The starting design was a nanobody modelled against a poly(rC)-binding protein-like protein.

The target sequence: MPVTLKLIVPASQCGSLIGKGGSKIKEIREITGASIQVASEMLPNSTERAVTLSGSADSITKSIYQICCVMLERRKIN

The starting nanobody, numbered sequentially along its chain: QVQLVETGGGLVQAGGSLRLSCAASGNISGIILMGWFRQAPGKQRELVAAIMSSGTRIYADSVKGRFTISRDNTKGSVYLQMNSLKPEDTAVYYCAALRKLNPFSGEWYWGRGTQVTVSS

Every structure here was computed, and every effect on binding is a prediction rather than a measurement.

The nanobody lay across a helix and a strand of the target. Its CDR loops gathered around the helical residues Y65, C68, M71 and L72, while its framework residue F37 met target I64. Along the strand, binder Y59 and D61 formed backbone hydrogen bonds with target I8 and K6, and binder K64 made a salt bridge with target E48.

The first mutant carried two CDR2 swaps, M to I at position 52 and S to G at position 54. M52 had packed against target C68, M71 and L72, while S54 had grazed L72 and R75. Together they were predicted to be neutral, and the starting design remained the current lead. I52 kept C68 and M71 but missed L72. Binder T56 gained a hydrogen bond to target Q13 and binder I58 lost target L7, so gains and losses may have cancelled.

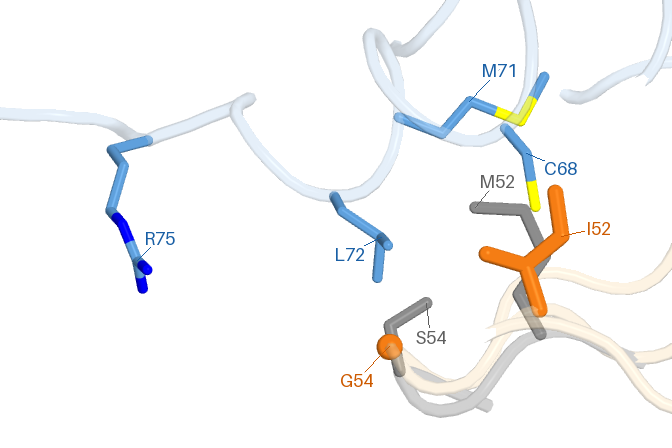
M to I at 52 and S to G at 54, with old side chains gray, new ones orange, and target C68, M71, L72 and R75 blue. Only one of the repeated predictions is pictured each time, with dashes for its possible hydrogen bonds; the text counts only contacts that most of the models share.

Next came S to G at position 54 alone, removing the side chain that brushed target L72 and R75. This was predicted to be deleterious and was dropped. The light contacts persisted, so they offered no explanation. Glycine may have loosened the loop, a cost that I52 perhaps offset in the earlier pair.

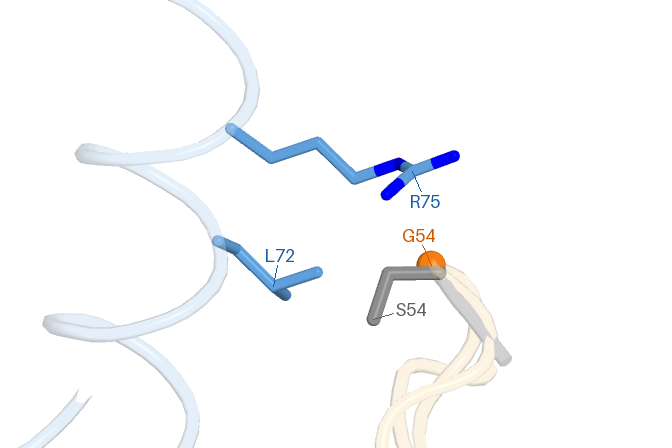
S to G at 54, beside target L72 and R75.

M to I at position 52 then returned with F to L at position 104, in CDR3. M52 had rested on target C68, M71 and L72, and the backbone of F104 had hydrogen-bonded to target Q66. The pair was predicted to stabilize the complex and became the current lead. I52 kept the methionine's partners, L104 packed against target I31, binder I58 reached target M71, and the backbone of binder P103 bonded to Q66. Better hydrophobic fit was a plausible cause, though neither swap was tested alone.

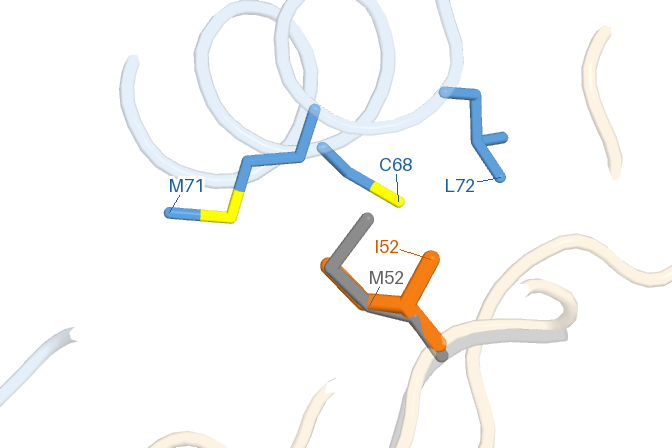
M to I at 52, with target C68, M71 and L72.

On that background came P to T at position 103, replacing the proline whose backbone bonded to target Q66. The swap was predicted to be beneficial and was carried forward. T103 itself only skimmed target Y65, but the backbone bonding to that tyrosine shifted from binder N102 and S105 to L101. Removing the proline ring probably let CDR3 settle differently.

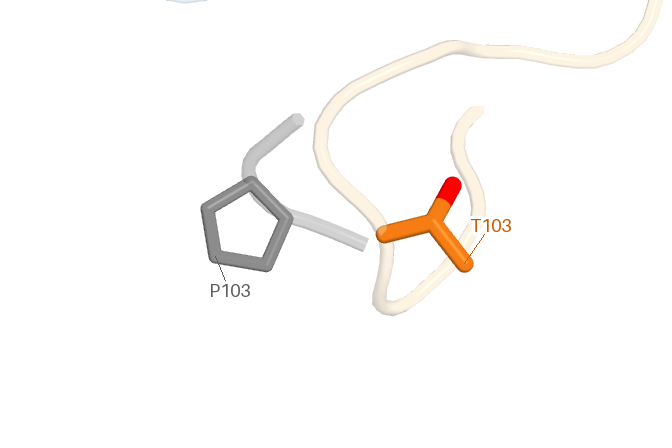
P to T at 103, with the old binder laid onto the new pose and no target residue near enough to draw.

In CDR1, L to M at position 33 changed a residue that leaned on target C68. This mutant was predicted to stabilize the complex and took over as the current lead. M33 still touched C68, and binder L98 now did too. The flexible, unbranched methionine may have let both side chains fit around the cysteine.

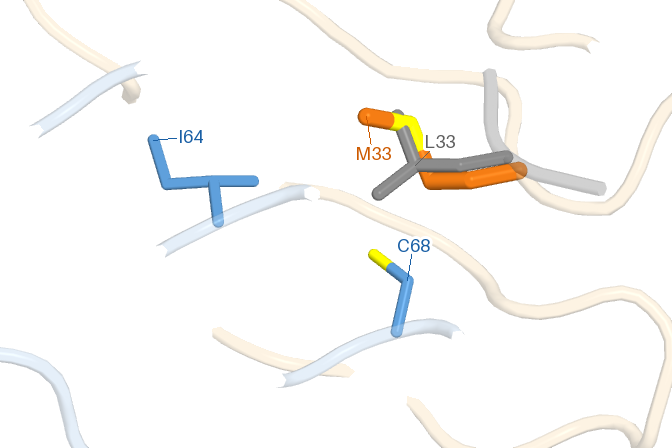
L to M at 33, with target I64 and C68.

Another mutant combined I to D at position 32 with S to T at position 53. I32 had packed on target C68 and L72, whereas S53 had only brushed L72. The combination was predicted to destabilize the complex severely and was discarded. D32 lost C68, binder W108 lost target I64, and the hydrogen bonds of CDR3 rearranged. A charge on a hydrophobic patch was the likelier culprit, although T53 could have contributed.

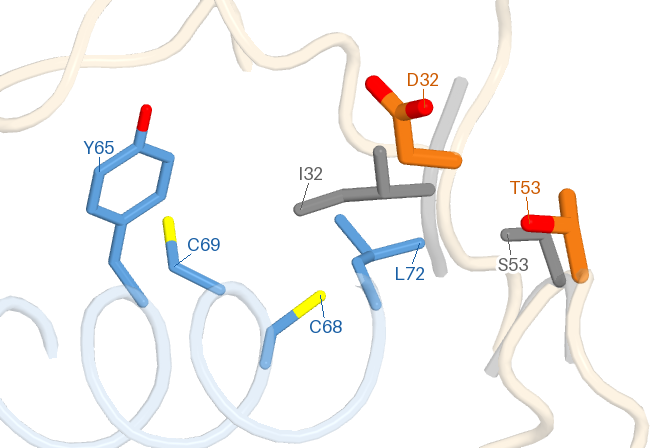
I to D at 32 and S to T at 53, with target Y65, C68, C69 and L72.

Back in CDR3, G to F at position 106 put an aromatic ring where glycine had made only glancing contact with target Y65. It was predicted to be strongly deleterious, and the current lead stood. The mutant could not be placed on the target with confidence, perhaps because the loop needed glycine's backbone freedom or lacked room there.

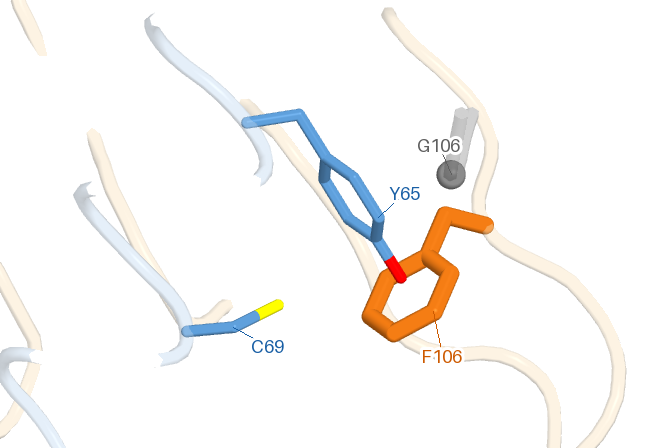
G to F at 106, laid onto the earlier pose, with target Y65 and C69.

G to T at position 106 offered a smaller, polar replacement for that glycine beside target Y65. This too was predicted to destabilize the complex greatly and was set aside. Again no reliable binding arrangement emerged, which suggested that bulk alone was not the trouble.

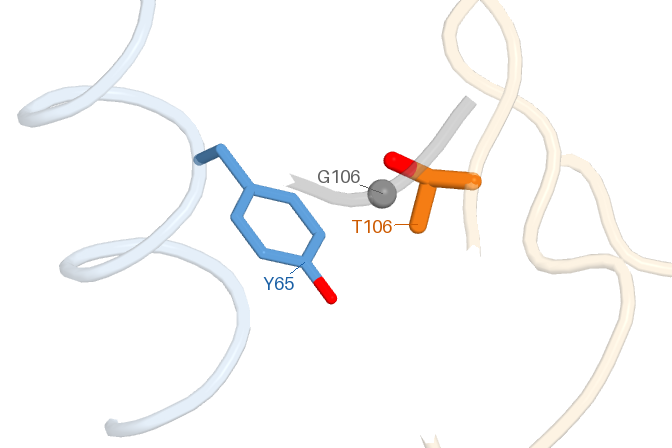
G to T at 106, beside target Y65.

With G to S at position 106, the glycine skimming target Y65 acquired a very short side chain. The swap was predicted to be deleterious, though less so, and was not kept. S106 packed against Y65, but binder L101 and L104 lost their backbone bonds to target Y65 and Q66, while binder N102 and S105 regained theirs to Y65. Even serine seemed to reshape the loop.

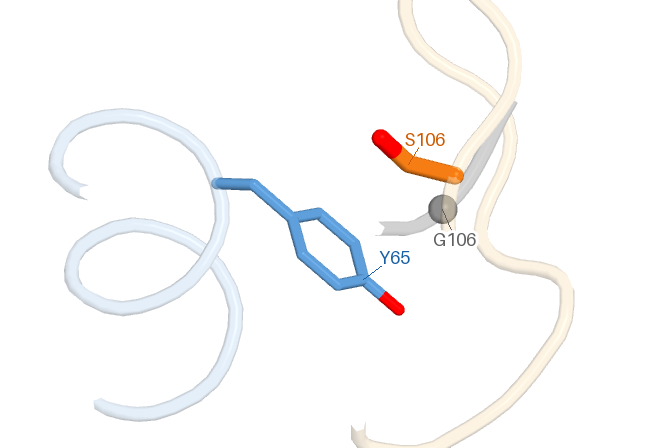
G to S at 106, beside target Y65.

The following mutant paired I to L at position 32 with R to E at position 57. I32 had sat against target C68 and L72, and R57 had lain at the fringe of target I8 and P10. These swaps were predicted to destabilize the complex and were dropped. L32 traded L72 for target Y65, binder I52 also lost L72, and binder L98 lost C68. E57 stayed peripheral. Poorer helix packing could explain the result, but so could the charge reversal.

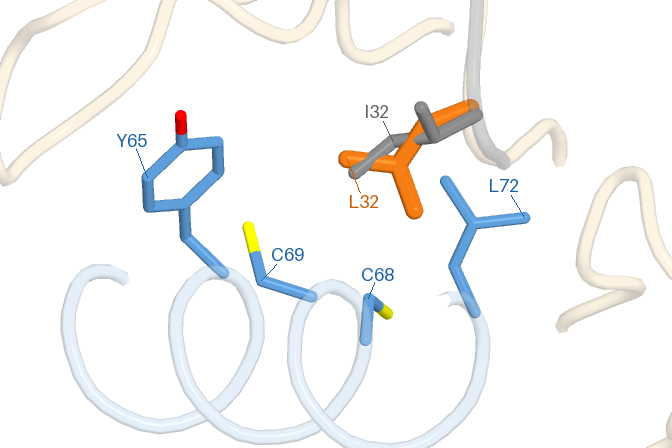
I to L at 32, with target Y65, C68, C69 and L72.

K to L at position 100 came together with T to G at position 103. K100 had packed on target C69, and T103 had grazed target Y65. The pair was predicted to be highly deleterious, leaving the current lead in place. L100 touched target Y65 and R74 instead, G103 held no lasting contact, and binder I58 and L98 lost target V9 and C68, respectively. CDR3 may have shifted or slackened, but the two effects could not be separated.

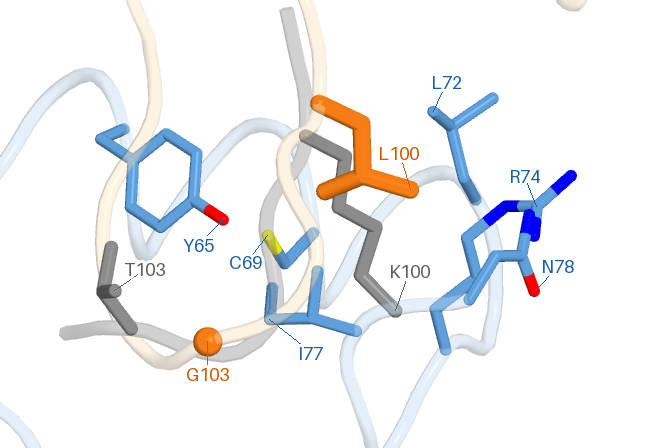
K to L at 100 and T to G at 103, with target Y65, C69, L72, R74, I77 and N78.

I to T at position 52 introduced a hydroxyl where isoleucine had nestled among target C68, M71 and L72. It was predicted to destabilize the complex and was not retained. T52 only grazed C68 and L72 and no longer reached M71. Threonine was probably too small and polar for a site that had accommodated both methionine and isoleucine.

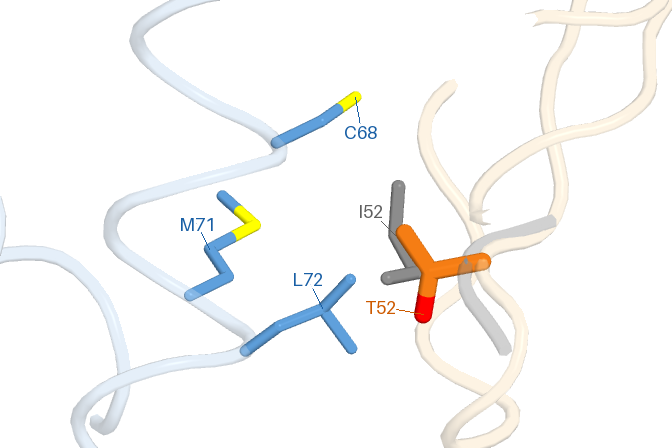
I to T at 52, with target C68, M71 and L72.

K to H at position 100 replaced the lysine resting on target C69. This was predicted to be neutral, so the lysine stayed. H100 packed against target Y65, perhaps making up for binder I58 losing target V9 and binder L98 losing target C68. Those same losses had accompanied L100 and G103, so they seemed insufficient to explain that mutant's decline.

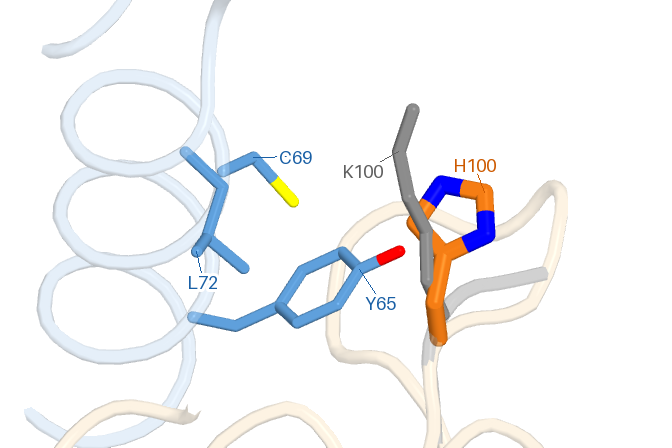
K to H at 100, with target Y65, C69 and L72.

M to E at position 33 was then joined by S to K at position 53. M33 had packed on target C68, and S53 had lightly touched target L72. The mutant was predicted to be severely deleterious and was abandoned. Its placement on the target was too uncertain to read contacts from. Either new charge could have been costly against this nonpolar surface.

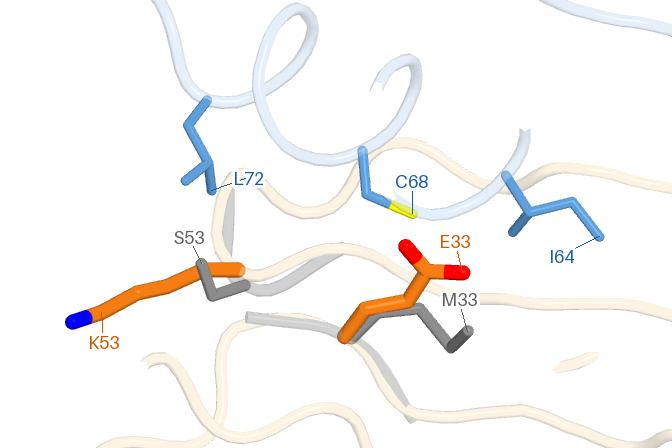
M to E at 33 and S to K at 53, laid onto the earlier pose, with target I64, C68 and L72.

Along the strand, Y to T at position 59 altered a residue paired backbone to backbone with target I8. The swap was predicted to be neutral, and the current lead was unchanged. T59 made the same hydrogen bond, presumably because that pairing did not need the aromatic ring.

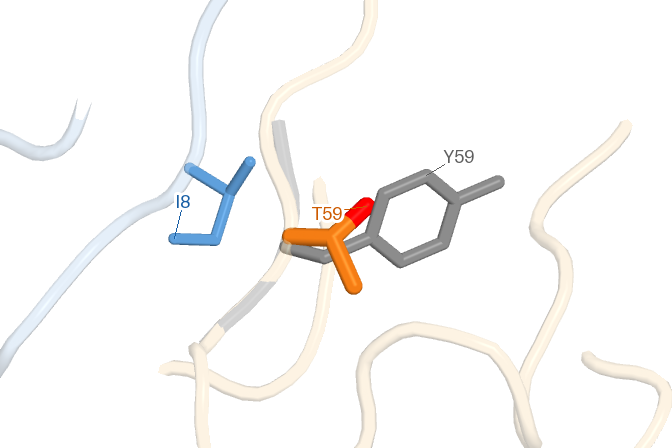
Y to T at 59, beside target I8.

G to Q at position 106 put a long polar side chain on the glycine that brushed target Y65. It was predicted to be deleterious and was not adopted. Q106 packed on Y65, but as with serine, binder L101 and L104 lost their backbone bonds and others formed instead. Since every replacement had fared worse, with no simple trend in size, the loop probably relied on a conformation easiest for glycine.

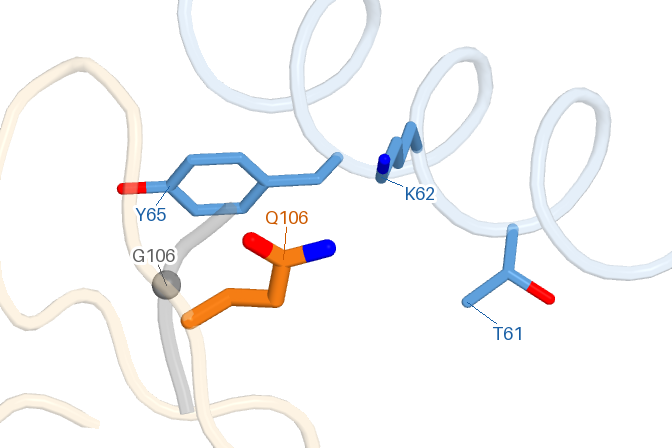
G to Q at 106, with target T61, K62 and Y65.

The best design overall therefore carried L to M at position 33, M to I at position 52, P to T at position 103 and F to L at position 104. It was predicted to form a far more stable complex than the starting design, with a confidently modelled interface.

Its sequence: QVQLVETGGGLVQAGGSLRLSCAASGNISGIIMMGWFRQAPGKQRELVAAIISSGTRIYADSVKGRFTISRDNTKGSVYLQMNSLKPEDTAVYYCAALRKLNTLSGEWYWGRGTQVTVSS

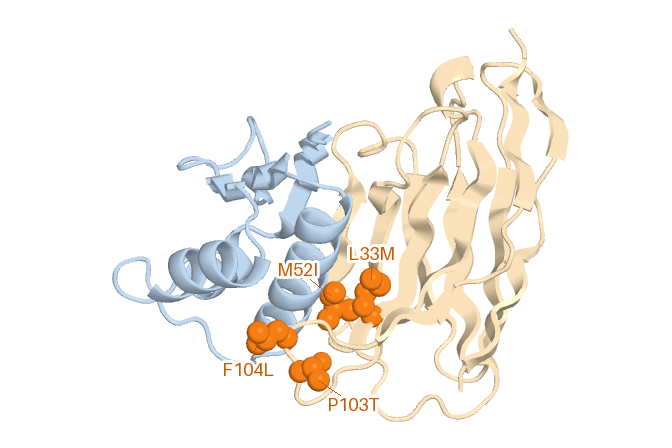
The whole final complex, with the target pale blue, the binder pale orange, and side chains that differ from the start as orange spheres.

For this target, the predictions favored hydrophobic binder side chains around the helical C68, M71 and L72, namely I32, M33 and I52, supported by I58 and L98. In CDR3 they favored threonine over proline at 103 and glycine at 106, with the backbone bonding to target Y65 and Q66 and with L104 reaching target I31. Binder position 100 accepted lysine or histidine. Along the target strand, binder position 59 supplied a backbone bond with either tyrosine or threonine, while binder D61 and K64 remained in contact but were never varied. The predictions argued against any tested side chain at 106, a small polar residue at 52, and glycine alone at 54. On the evidence of paired swaps only, they also argued against charges facing the helix from binder positions 32, 33 or 53.